Binding the Exposed Strands of a Bacterial GIY-YIG Protein

A surface built largely from β-strands poses a mixed chemical problem. Its exposed backbone groups need hydrogen-bond partners once water is displaced, while the side chains beside them range from aliphatic to charged, and a binder must accommodate both in a single geometry. Here the surface belongs to a bacterial GIY-YIG domain-containing protein, and its partner is a 91-residue minibinder. All structures and binding outcomes described are computed by a model, and none has been measured.

Target sequence: MVNDMAQEEIVTVIGSSGQKYEFAVFRWGQAFNPVGGVYLVLRKRIGIISTHDILYIGQTGDLSERFDDHHKQGCFDRNARTHIGVRVENLEAARLAIERDRLGNYKTACNF

Starting binder sequence: MKTKEEAAEEMLKKIEKKIEEIAEEKGVEPLTEEQRKEIREVIVEAIAQGPPNFLISVPTFRGIVNFMVQTSEEGGNYSGTVAMDFHPKNQ

Predicted complex (target, then binder):
Amino acid sequence: MVNDMAQEEIVTVIGSSGQKYEFAVFRWGQAFNPVGGVYLVLRKRIGIISTHDILYIGQTGDLSERFDDHHKQGCFDRNARTHIGVRVENLEAARLAIERDRLGNYKTACNF
Amino acid sequence: MKTKEEAAEEMLKKIEKKIEEIAEEKGVEPLTEEQRKEIREVIVEAIAQGPPNFLISVPTFRGIVNFMVQTSEEGGNYSGTVAMDFHPKNQ
Repeated sequence: MVNDMAQEEIVTVIGSSGQKYEFAVFRWGQAFNPVGGVYLVLRKRIGIISTHDILYIGQTGDLSERFDDHHKQGCFDRNARTHIGVRVENLEAARLAIERDRLGNYKTACNF
Repeated sequence: MKTKEEAAEEMLKKIEKKIEEIAEEKGVEPLTEEQRKEIREVIVEAIAQGPPNFLISVPTFRGIVNFMVQTSEEGGNYSGTVAMDFHPKNQ
């Protein structure tokens, strides 16, 4: 279960199917419960409007351990990541389907 | 064939149109000139340098309007798509 007290906002990402997926956004370094989820690594910039660059789209069976020694950590750091978006989903098939829907036609800085 | 600036302007017009579509129902105000300028600049930057997928969050009196923006380039021709979602303040 994610700690709602530290949640900064909700963002919506739309998959190639047209399906909308809401992600709860937290600062990088947030501790998560050991639950499965789909996640976004984000660079947020604040101005008159705000933007979130989507640096990486992934899934994991355990959010609590995924971000400590991530295999793409160097890419996240080089791209000035600031936040993590998470969507809890404990069913692996559902997580993979969501990830596939998001990655189908879209390019991120760190997924390759 | 569209230039980077023409594509950005077209995408800004899409954003404005989408805000108009929810203005009456949700009470969302139009973009200010400063917001339009910054959105245009962000889209031009994304077209020029990446990333091709990013989110724009526009604060309004009624909540946050979230846009998912996708840009693409093929042979010097620039284009993009915009989708919208609205997150109301808690009521």

The binder meets the target with its second helix, a loop and three strands. Each candidate makes one edit to the baseline, meaning the best design so far. Target residues are identified as such, and all others belong to the binder.

The first candidate, N53L in strand 1, is predicted to stabilize the complex. The asparagine lies against target Y106 and hydrogen-bonds to the backbone of target K107. Leucine gives up that bond but contacts both target Y106 and I54, and its backbone bonds to that of target I54. Nearby, P51 and P52 gain contacts, while strand 3 loses some. A nonpolar side chain probably suits these neighbors and lets the strands pair further. N53L enters the baseline.

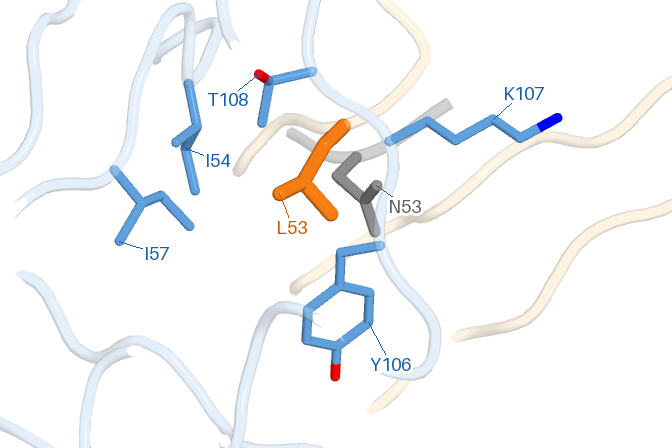
N53L, with the old side chain in gray, the new one in orange, and target residues including I54, Y106 and K107 in blue. Throughout, dashed lines are the polar contacts of just the one model drawn; the text follows the consensus of the predictions, so the two can differ.

M68Y, in strand 2, is far inferior by the score and is discarded. Methionine spans target V13, I14 and Y106, whereas tyrosine retains only target V13. The rigid ring seems unable to follow a surface that the flexible chain can trace.

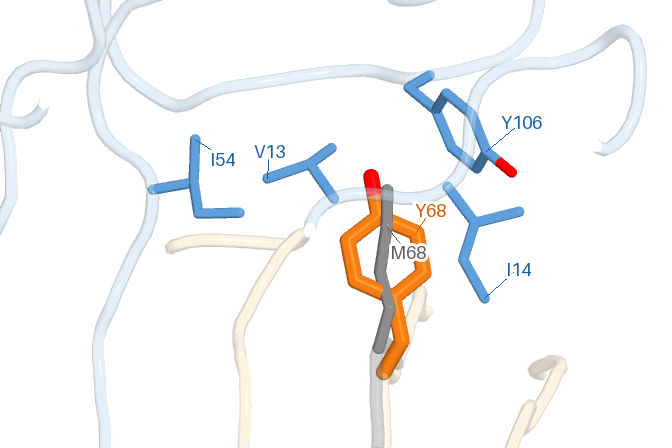
M68Y with target V13, I14, I54 and Y106.

With S57E in strand 1, the score is essentially unchanged, and serine stays. Glutamate preserves the backbone pairing with target S50, rests against that residue and adds a hydrogen bond to target H52. Meanwhile N66 gains a bond to target T12 and D85 loses its hold there, so gains and losses may cancel.

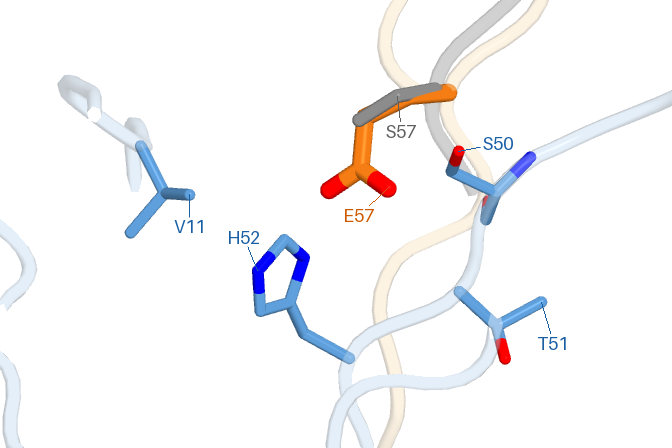
S57E beside target S50, T51 and H52.

Q70V, in strand 2, scores level with the baseline and is not adopted. Both side chains touch target Y106, which suggests that this contact does not need the amide. Strand 3 recovers some contacts as P51 and P52 lose others.

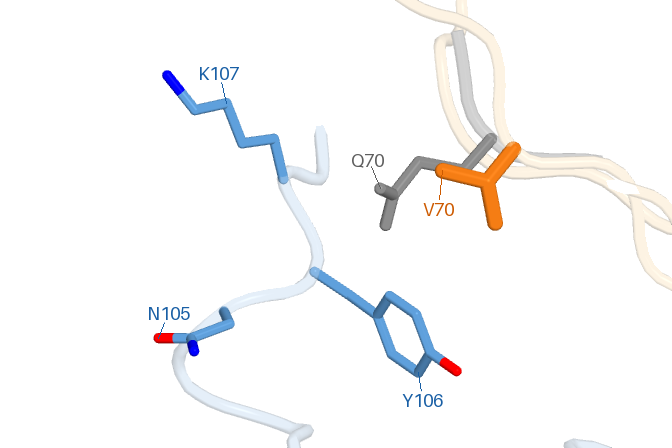
Q70V with target N105, Y106 and K107.

In helix 2, V42Q is predicted to destabilize the complex, so valine remains. The edit exchanges contact with target T51 for a hydrogen bond to target R45, and E38 loses its bond to the backbone of target I49. The new polar interaction apparently does not repay the loss of a compact nonpolar fit.

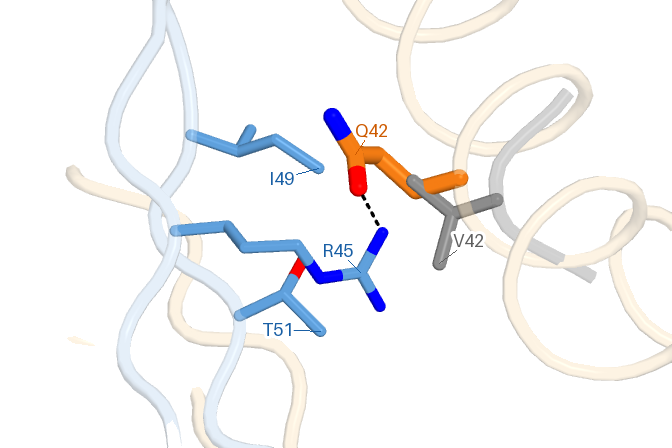
V42Q among target R45, I49 and T51.

The strand 1 edit I56R proves far inferior by the score and is dropped. Isoleucine sits against target I49, but with arginine the model cannot place the binder reliably, leaving no new contacts to interpret. A long, charged side chain is plausibly a poor match for that aliphatic neighbor.

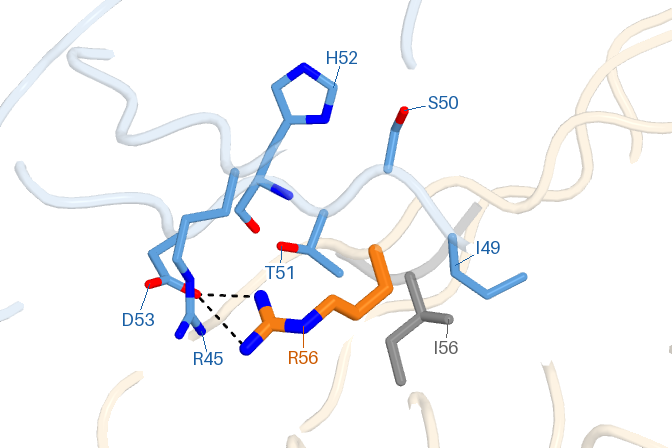
I56R with target R45 and the stretch from I49 to D53.

F54L, on the same strand, is inferior by the score, and phenylalanine is kept. The ring lies against target D53, while leucine only grazes target H52, D53 and I54. The smaller side chain probably covers too little of this surface.

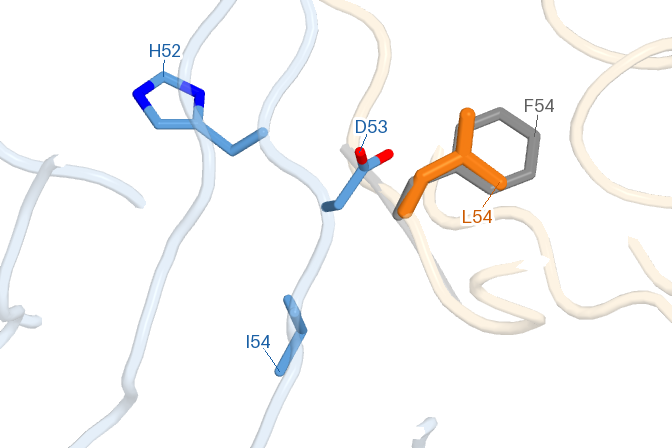
F54L beside target H52, D53 and I54.

Returning to position 57, S57N is predicted to stabilize the complex. Asparagine maintains the backbone pairing with target S50 and adds a hydrogen bond to target H52. Elsewhere, N66 engages target T12 and I56 eases away from target I49. Since glutamate also bonds to target H52 without benefit, that bond alone is an insufficient explanation. The shorter, neutral amide may form it at less cost, and here D85 keeps its bond to target T12. S57N joins N53L in the baseline.

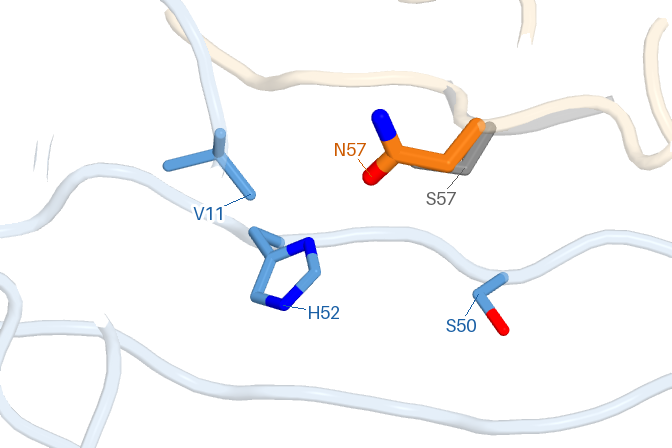
S57N with target V11, S50 and H52.

V58M, the adjacent edit in strand 1, is predicted to destabilize the complex greatly and is rejected. Valine only brushes target I49, and methionine makes fuller contact. However, Q35 loses target I48 and I49, and N66 loses its bond to target T12. The longer chain may gain its contact by displacing helix 2.

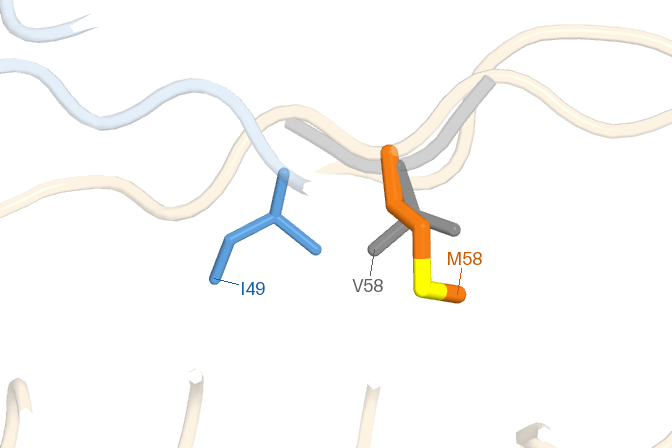
V58M next to target I49.

The score ranks I56L as inferior, so isoleucine stays. In this baseline, I56 skims target I49, S50 and T51, whereas leucine settles against target I49 and T51. F54 and V58 also gain contacts, but Q35, V42 and P52 lose theirs with target I48, T51 and K107, respectively. Taken with the arginine result, this suggests that shape matters here as well as hydrophobicity.

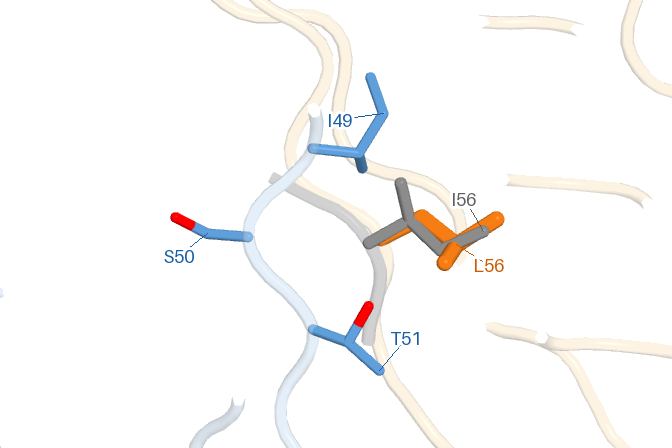
I56L with target I49, S50 and T51.

Q70M leaves predicted stability about where it was and is not carried forward. Methionine meets target Y106 as glutamine does, and H87 gains target I10 while P51 and P52 shed contacts. Position 70 appears tolerant of quite different side chains.

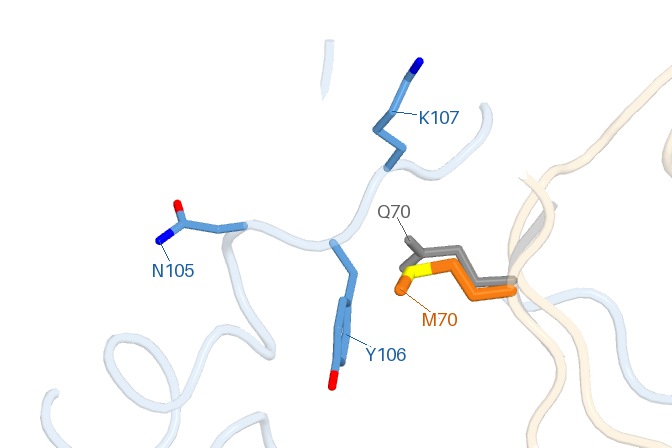
Q70M beside target N105, Y106 and K107.

In strand 3, A83V is inferior by the score and is set aside. Either residue touches target I14, but with valine both N66 and D85 lose contacts with target T12, including the D85 hydrogen bond. The added bulk may shift this part of the sheet away from the target.

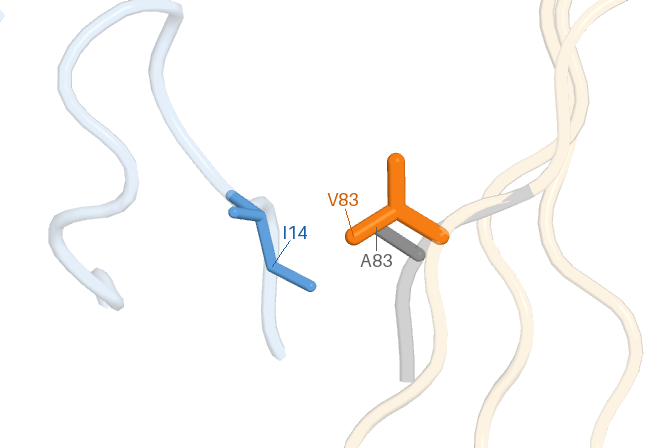
A83V next to target I14.

A large destabilization is predicted for L55H in strand 1, and leucine is retained. Leucine nestles among target V11, H52 and I54. Histidine preserves the backbone pairing with target H52 and adds a bond to the backbone of target T12, yet it stays in close side-chain contact only with target V11. P51 and P52 lose contacts too. Nonpolar coverage seems more valuable here than an extra hydrogen bond.

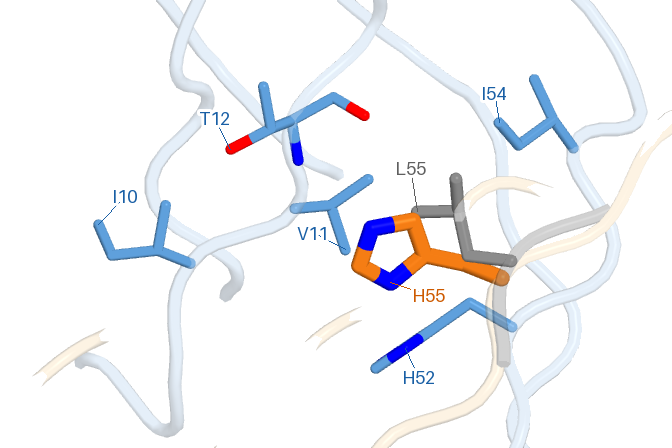
L55H among target V11, T12, H52 and I54.

E45D, in helix 2, makes no appreciable difference to the score, and the baseline stands. Glutamate forms a salt bridge with target R45, while the shorter aspartate finds no lasting partner. The bridge probably contributes little, as is common for surface ion pairs that compete with water.

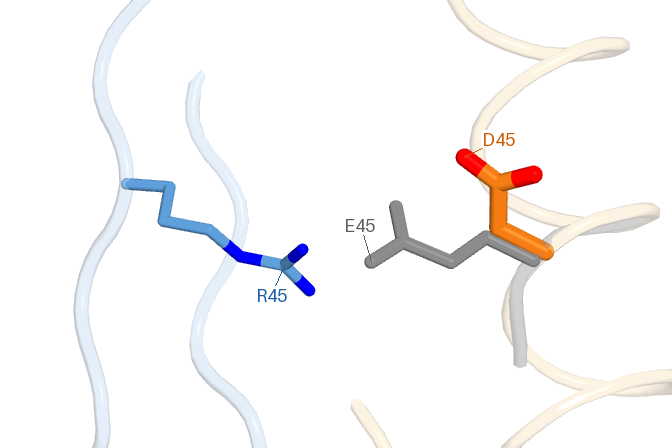
E45D with target R45.

On the same helix, E38Y is predicted to destabilize the complex and is not kept. Glutamate lies along target G47, I48 and I49 and bonds to the backbone at target I48 and I49. Tyrosine loses the contact with target G47 and the bond to target I48. A carboxylate is likely better able than a phenol to engage neighboring backbone NH groups.

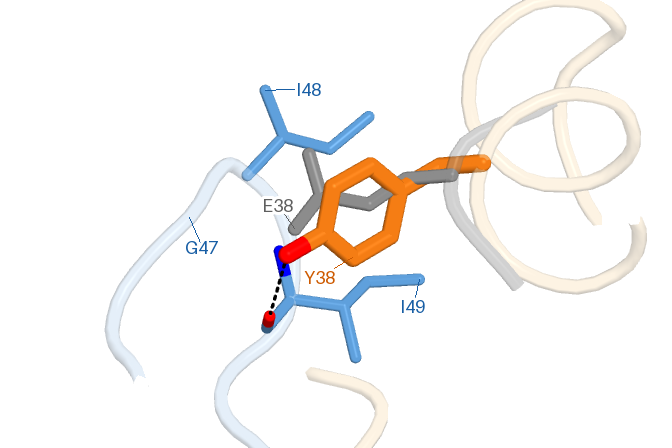
E38Y beside target G47, I48 and I49.

P59G, in strand 1, yields a candidate inferior by the score, so proline remains. Proline makes only glancing contact with target I48 and I49, and glycine makes none that persists. So small a difference hardly explains the result, although added backbone flexibility might.

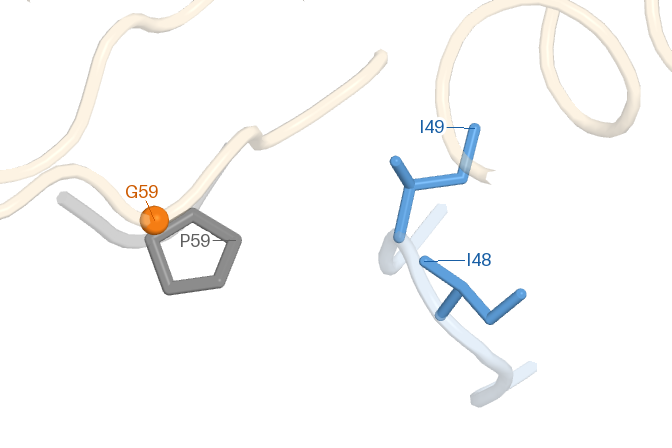
P59G with target I48 and I49.

I39F, in helix 2, is far inferior by the score and is discarded. Both residues contact target I49, but with phenylalanine the hydrogen bonds from N57 to target H52 and from D85 to target T12 disappear. The larger ring may alter how the whole binder sits.

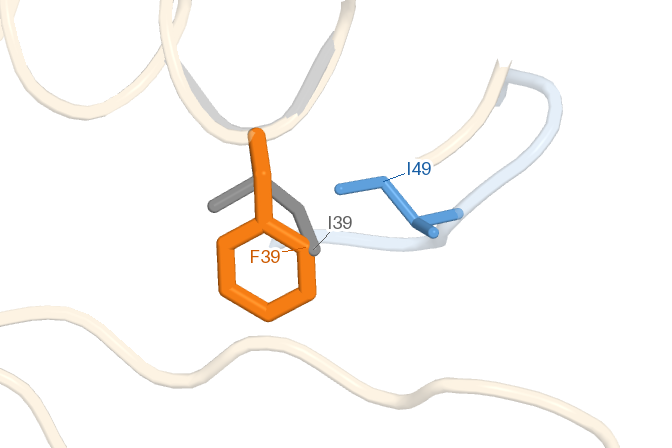
I39F next to target I49.

The best design overall carries N53L and S57N. It is far superior to the starting binder by the score, and its interface is predicted with confidence.

Final binder sequence: MKTKEEAAEEMLKKIEKKIEEIAEEKGVEPLTEEQRKEIREVIVEAIAQGPPLFLINVPTFRGIVNFMVQTSEEGGNYSGTVAMDFHPKNQ

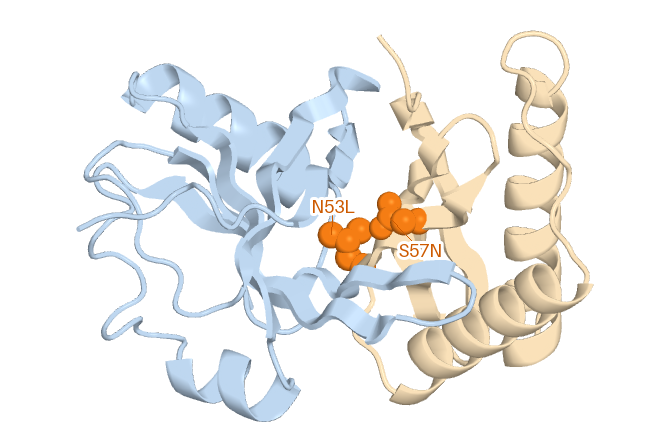
The final complex, with the target in pale blue, the binder in pale orange and the side chains changed by N53L and S57N as orange spheres.

The predictions favor a binder whose first strand pairs with the target backbone, joining positions 53, 55 and 57 to target I54, H52 and S50, respectively. Along this strand they prefer leucine at 53 against target I54 and Y106, phenylalanine at 54, leucine at 55 against target V11, H52 and I54, and a short neutral amide at 57 for target H52. Isoleucine at 56, valine at 58 and proline at 59 are favored over the alternatives tried, despite their light contacts.

On helix 2, they favor glutamate at 38 for the backbone of target I48 and I49, with compact aliphatic residues at 39 and 42 for target I49 and T51. Across the sheet, they prefer flexible methionine at 68 and small alanine at 83 near target I14, where N66, D85 and H87 can also maintain hydrogen bonds to nearby target T12. Positions 45 and 70 tolerate the edits examined. The changes to avoid, by these predictions, are extra bulk around target I49 or I14 and polar replacements at 42, 55 or 56, even when an edit offers a new hydrogen bond or a closer local contact.